# Minibinder variants against bacterial transcription elongation factor GreA

Target, GreA: MFDFEPDRIYLTESGYRQLEAELKRLQTVERARIAEEFRVYKEHGEFSSEDTELESLKSELAFVEARILELRNVLQNAIIVREADIPTDRVGIGSVVTIEEVDTGARKQFRIVGAMEADPEQQKLSYQAPVARALLGHREGEEVEVTLPKGTVHYRIVKIEK

Starting minibinder: MTEEDMEAILQYVRAYMEEHGYSLDRLEEVADRVAAQMEEYGYDGVKGESPLEIISVDEVERFIRRALQ

Computed backbone of the complex, before any changes:
Amino acid sequence: MFDFEPDRIYLTESGYRQLEAELKRLQTVERARIAEEFRVYKEHGEFSSEDTELESLKSELAFVEARILELRNVLQNAIIVREADIPTDRVGIGSVVTIEEVDTGARKQFRIVGAMEADPEQQKLSYQAPVARALLGHREGEEVEVTLPKGTVHYRIVKIEK
Amino acid sequence: MTEEDMEAILQYVRAYMEEHGYSLDRLEEVADRVAAQMEEYGYDGVKGESPLEIISVDEVERFIRRALQ
């Protein structure tokens, strides 16, 4: 099984498709929307005493363009983790992991996903998040430490699923 | 979001701004914007999880860059 390379970008298969759709949306829908807002501003903005609207549009355009570049880079260079390659004997990218905080007994479960795929409301955590980084490569029953600015948290791996 | 989480966010933003040559005049404004973005994306500390356990440094830096624009 592939060893995790910390300098490489990883995506799940579904994450690749989601980012591809987002890139398409930004290139078509958002870019066109912002262009129209600039056009409307130019028709009316010369009568406005506030440059705040122009600065807002400039910031929004810059954000969209930077996002497009980031997505293109990720999609072009990412290593795609296929479902068949998700390990079942250790935590890997794509794993569903149940962990228990040692001091409290509190349990949580999440799927480790690729770069830019994080969605904490859906229990999807990037492999780059501190808790995920501490878990990668470890097996059921192992304990890990997560070092944060405010202190260290200890977790035990209860279950690993695909 | 707890007061401890906000303090940690402030420290991240400060370090980033100092490292990249930004004046700290807007430090609190930028940190507030980063926290707001984190909450928008679900990093809000609901139910006993620190958002800083589950957010990556790369994600925080993206929020900082957006807040600085």

All structures and binding effects here are computed predictions, and experiments could show otherwise.

## Design 1: E53H/R66K

Making E53H/R66K in the starting binder is expected to hurt. The binder's loop residue E53 forms a salt bridge with target K108, hydrogen bonds to Y155, rests against L148 and pairs backbone to backbone with V131. Binder R66, in helix 3, lies against target F63.

The variant cannot be placed reliably on GreA. Histidine lacks glutamate's negative charge, which may matter, but the two mutations cannot be separated. The start remains the incumbent.

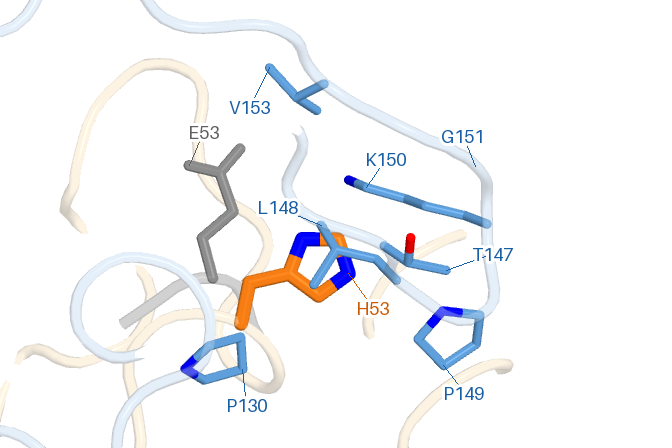
E53H overlaid on the earlier pose, with the old side chain gray, the new one orange and target residues including P130, L148 and K150 blue. The close-ups each come from a single predicted structure, whose polar contacts are dashed; the description keeps to bonds found in a majority of the models.

## Design 2: G42R/Y43I

G42R/Y43I is expected to hurt badly. In the binder's loop, G42 only grazes target P120 and E121, while Y43 sits against P120. No dependable pose emerges after the change. Aromatic rings suit the flat face of proline, and glycine allows unusual backbone angles, so either loss could be responsible.

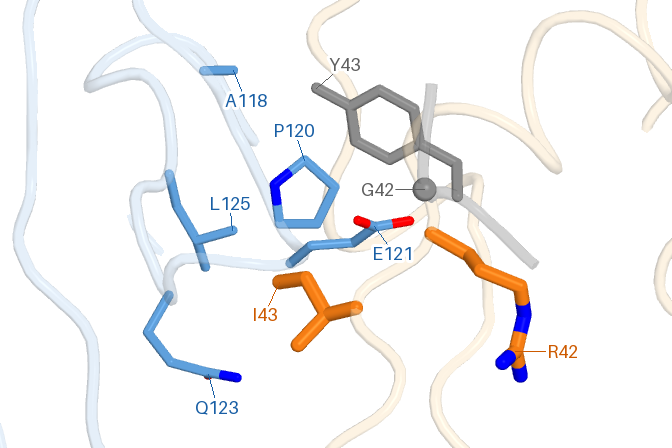
G42R/Y43I overlaid on the earlier pose, with target P120, E121 and L125.

## Design 3: I54H/R66M

With I54H/R66M, the expected harm is large. The binder's loop residue I54 makes a hydrophobic contact with target L125, and binder R66 meets target F63. Where their replacements would sit is uncertain. A polar imidazole is plausibly a poor partner for leucine, although R66M may contribute too.

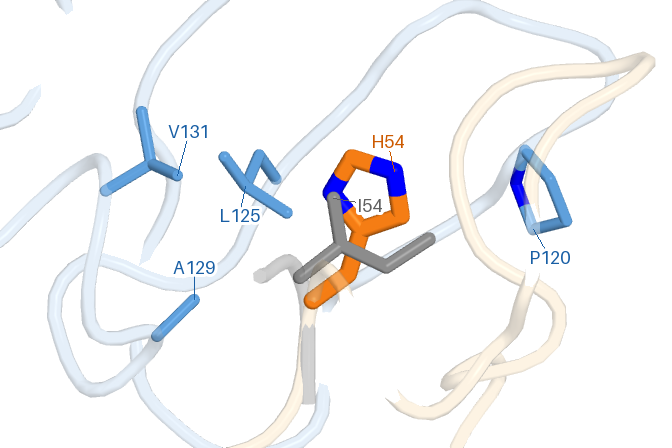
I54H with target P120, L125, A129 and V131.

## Design 4: L52F

On its own, L52F is expected to hurt severely. L52, in the binder's loop, makes only glancing contact with target P130 and L148, and the phenylalanine variant has no convincing docked position. A rigid ring may be hard to accommodate in this arrangement, but such light contacts do not explain the size of the loss.

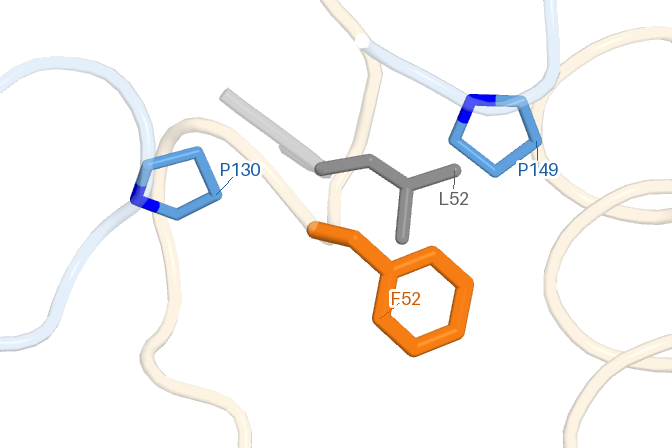
L52F overlaid on the earlier pose, with target P130 and P149.

## Design 5: K47R/D58S

K47R/D58S is expected to help. In the binder's loop, K47 has no consistent partner, whereas R47 hydrogen bonds to the backbone of target P120 and lies along E121. In helix 3, S58 keeps the hydrogen bond that D58 makes to target Q128. Binder E53 and I54 also gain packing against target V131 and F110, respectively.

Arginine's long reach and hydrogen bond donors suit a backbone carbonyl, though removing the charge at 58 could also contribute. Both mutations carry forward in the new incumbent.

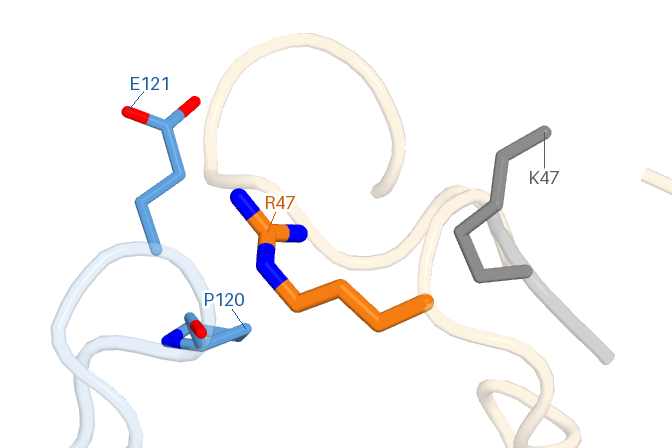
K47R with target P120 and E121.

## Design 6: Y12D/R47K

The pair Y12D/R47K is expected to hurt a great deal. It removes both the helix 1 tyrosine that rests on target P149 and the arginine that reaches target P120 and E121, leaving no trustworthy pose. Aspartate is probably a poor substitute for a ring against proline, but the return to lysine may share the blame.

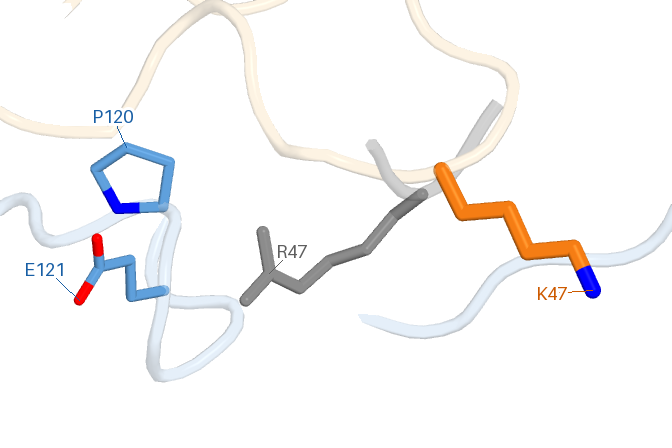
R47K with target P120 and E121.

## Design 7: L52F

Repeated on the K47R/D58S background, L52F is again expected to hurt severely. Binder L52 still just brushes target P130 and L148, and the F52 variant again cannot be positioned with confidence. Whatever disfavors the ring, K47R/D58S does not appear to relieve it. The incumbent keeps leucine.

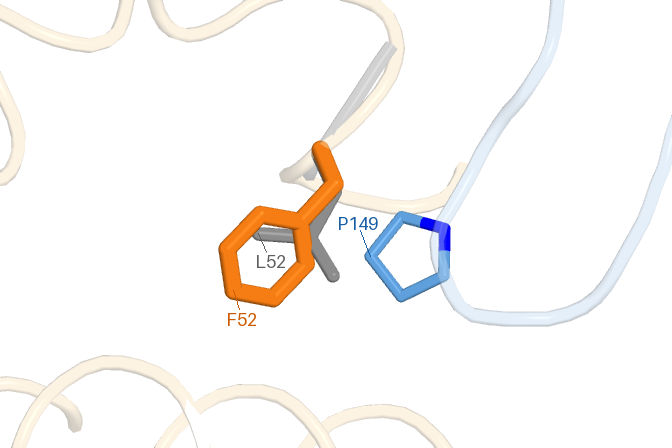
L52F with target P149.

## Design 8: G48W

G48W is expected to help greatly. The binder's loop glycine scarcely reaches target K108, while tryptophan packs against K108, F110, L125 and V131. The likely benefit is that the broad indole covers a hydrophobic patch, including the aliphatic stem of the lysine, that glycine leaves open.

The binder also shifts on GreA. Its Y41 replaces Y43 against target P120, and its L52 settles onto target P149. Binder E49 leaves target K108 and takes over the salt bridge to K150 from binder D5. Some of the gain may come from this rearrangement. W48 joins the incumbent.

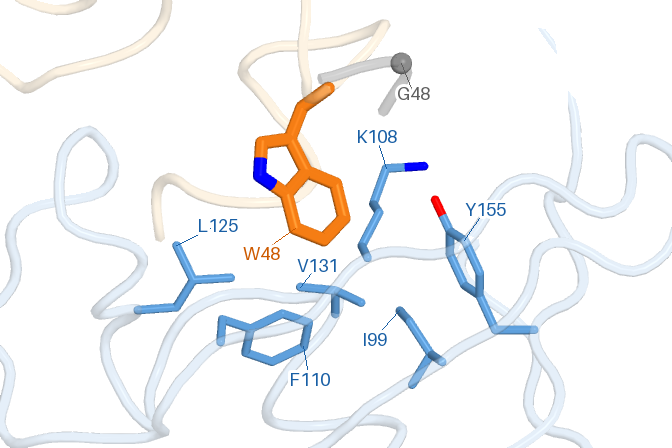
G48W with the old binder overlaid on the new pose, showing target K108, F110, L125 and V131.

## Design 9: A8R/I54V

Introducing A8R/I54V is expected to hurt. In binder helix 1, R8 touches target P149 just as alanine does. In the loop, I54 spans target P120 and L125, but the shorter valine retains only L125.

A new backbone hydrogen bond between binder R47 and target K108, and contact between binder Q69 and target F63, do not compensate. Thinner packing at 54 could be the cost, as could a positive charge near target K150.

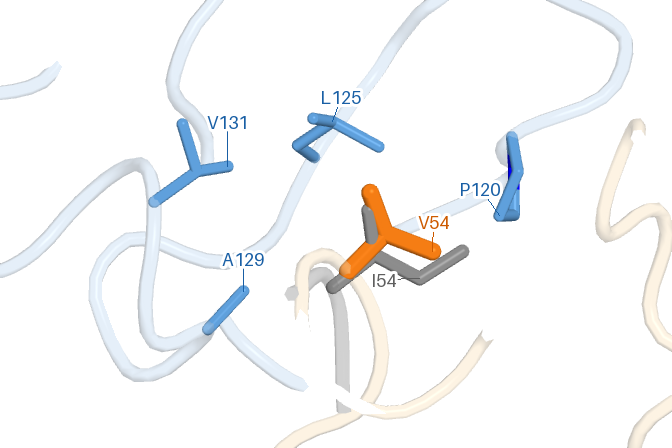
I54V with target P120, L125, A129 and V131.

## Design 10: W48I

The single mutation W48I is expected to hurt sharply. It takes away the indole lying against target K108, F110, L125 and V131, and no reliable complex results. Hydrophobicity alone seems insufficient here: a compact, branched side chain probably cannot cover the same surface. The incumbent retains W48.

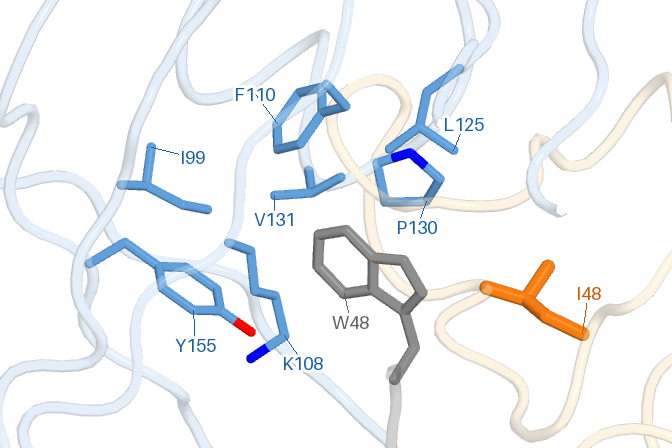
W48I overlaid on the earlier pose, with target K108, F110, L125 and V131.

## Design 11: E53I

E53I is expected to hurt heavily. In the incumbent, E53 has a backbone hydrogen bond with target V131, packing against L148 and a hydrogen bond to Y155. The isoleucine variant's placement is unresolved. Its side chain cannot hydrogen bond, and branching near the backbone might disturb the pairing with V131. With no accompanying mutation, this loss belongs to position 53.

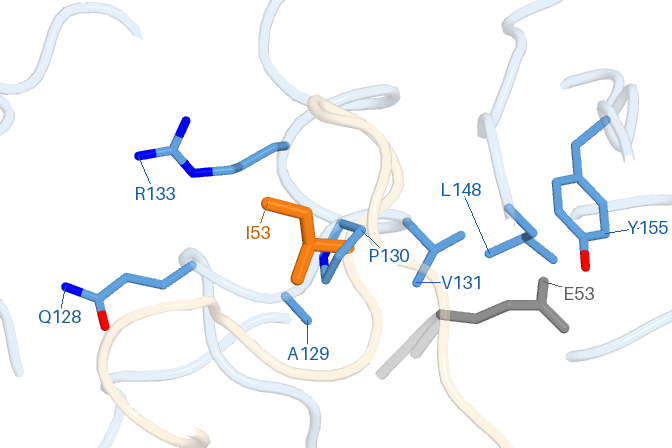
E53I overlaid on the earlier pose, with target V131, L148 and Y155.

## Design 12: G42N/E53W

Combining G42N with E53W is expected to hurt badly. Binder G42 skims target P120 and E121, while E53 engages target V131, L148 and Y155. Neither replacement can be assigned dependable contacts. Tryptophan sacrifices the carboxylate and adds considerable bulk, a plausible cause, although losing the loop glycine may matter as well.

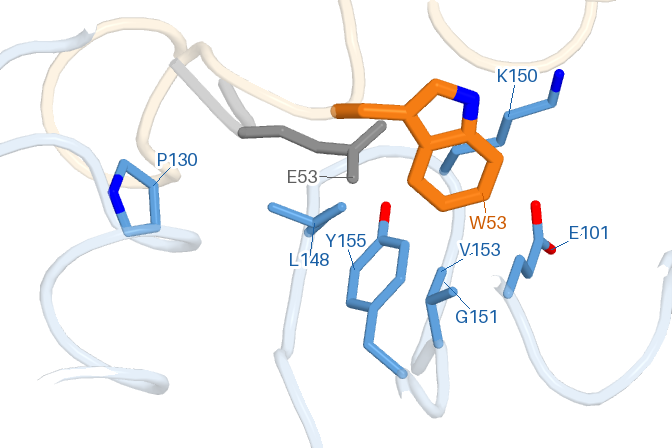
E53W with target residues including P130, L148, V153 and Y155.

## Design 13: A8E/L52F

A8E/L52F is expected to help. In binder helix 1, E8 keeps alanine's contact with target P149, extends along K150 and hydrogen bonds to that lysine's backbone. Binder F52 rests on P149, as leucine does. Elsewhere, binder W48 adds target I99, and binder R66 leaves target F63. Binder E49 trades its salt bridge with target K150 for a backbone hydrogen bond and approaches the like-charged target E101.

L52F alone is expected to hurt in designs 4 and 7, so context appears to matter. The pose adopted with W48 may let a ring sit well on the proline, or E8 may supply the gain. Both mutations enter the incumbent.

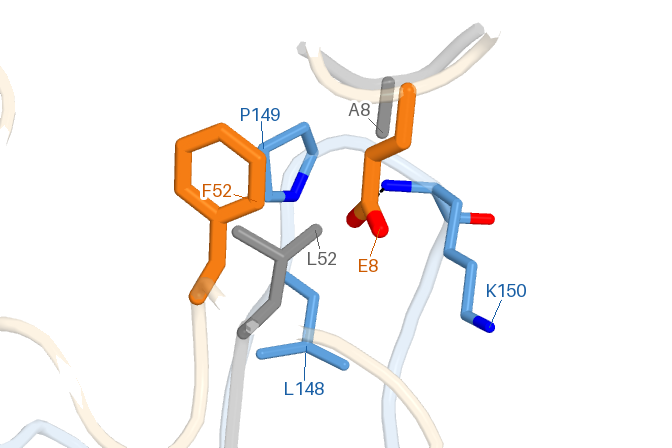
A8E/L52F with the old binder overlaid on the new pose, showing target L148, P149 and K150.

## Design 14: Y41R/F52L

Y41R/F52L is expected to hurt greatly. Y41, in binder helix 2, lies against target P120, which arginine hardly reaches. Binder L52 preserves the contact with target P149. Binder R47 gains a backbone hydrogen bond to target K108, and binder E49 meets target V153, without rescuing the design.

Losing the tyrosine against proline is the most visible explanation, but the smaller side chain at 52 could also count.

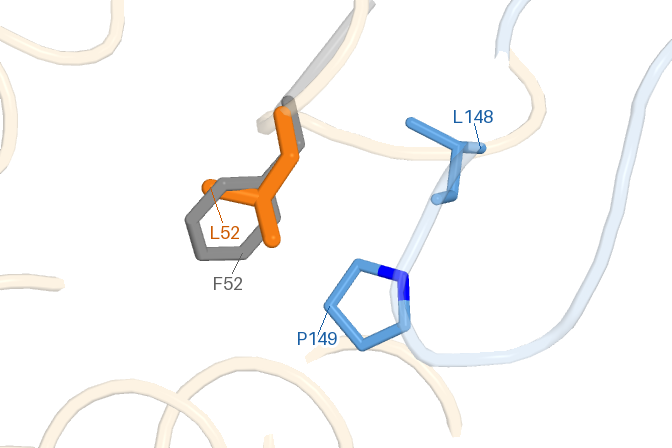
F52L with target L148 and P149.

## Design 15: M6F/E53L

Together, M6F/E53L are expected to hurt severely. M6, in binder helix 1, has no persistent contact with GreA, whereas E53 holds target V131, L148 and Y155. The variant yields no credible pose. Leucine cannot replace glutamate's side-chain hydrogen bonding, which fits the E53I result, though F6 might separately disturb the binder's fold.

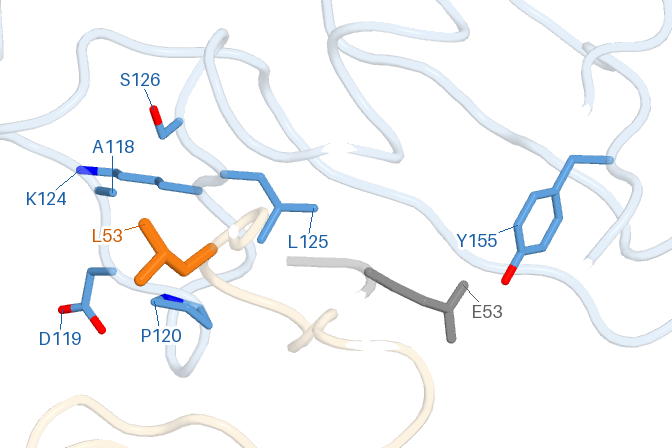
E53L overlaid on the earlier pose, with target residues including P120, L125 and Y155.

## Design 16: G42T/E53M

G42T/E53M is expected to hurt a great deal. Binder T42 loses glycine's faint contact with target P120 and E121. Binder M53 keeps the backbone bond with target V131 and nestles against V131, V146, L148 and Y155, but lacks the hydrogen bond to Y155.

Binder E49 now bonds to that tyrosine and forms a salt bridge with target K108. Binder R47 gains a backbone hydrogen bond to K108, while binder I54 loses target P120. Extra hydrophobic packing seems not to substitute for glutamate at 53, although G42T clouds that inference. The incumbent stands.

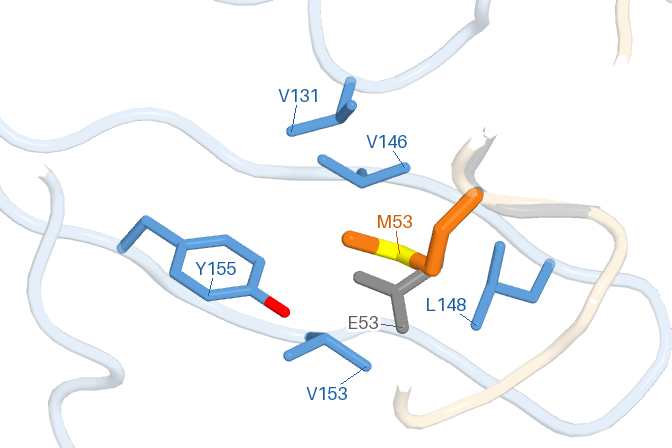
E53M with target V131, V146, L148, V153 and Y155.

## The best design and what GreA favors

Design 13 is the best overall. It carries A8E/K47R/G48W/L52F/D58S, which together are expected to help greatly relative to the start.

Its sequence: MTEEDMEEILQYVRAYMEEHGYSLDRLEEVADRVAAQMEEYGYDGVRWESPFEIISVSEVERFIRRALQ

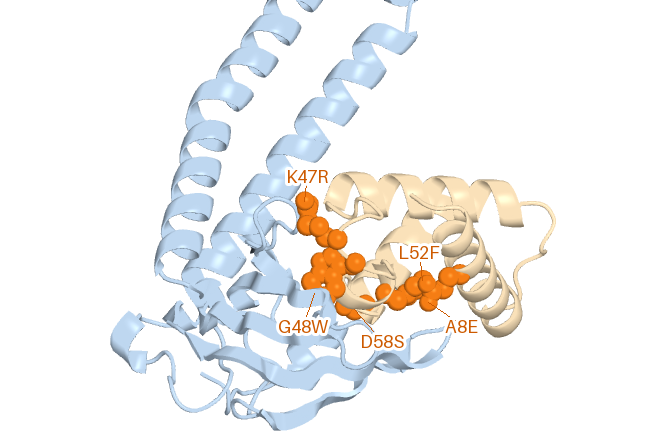
The whole final complex, with GreA pale blue, the binder pale orange and side chains that differ from the start as orange spheres.

The predictions favor an interface built around the binder's loop. The clearest preferences are tryptophan at 48, covering target I99, K108, F110, L125 and V131, and glutamate at 53, bonding to target Y155 while its backbone pairs with V131.

Support for the surrounding positions comes from paired mutations. It favors isoleucine at 54 against target P120 and L125, tyrosine at 41 on P120, and glutamate at 8 with phenylalanine at 52 around target P149 and K150. Binder S56 touches target Q128 but is untested. R47 and S58 are favored as a pair, although neither is a prominent contact in the final pose.

The predictions argue against shrinking W48, putting hydrophobic residues or histidine at 53, and introducing F52 without W48 and E8. More tentatively, they favor keeping glycine at 42 and avoiding smaller or polar residues at 54 and charged replacements for the tyrosines that meet GreA's prolines.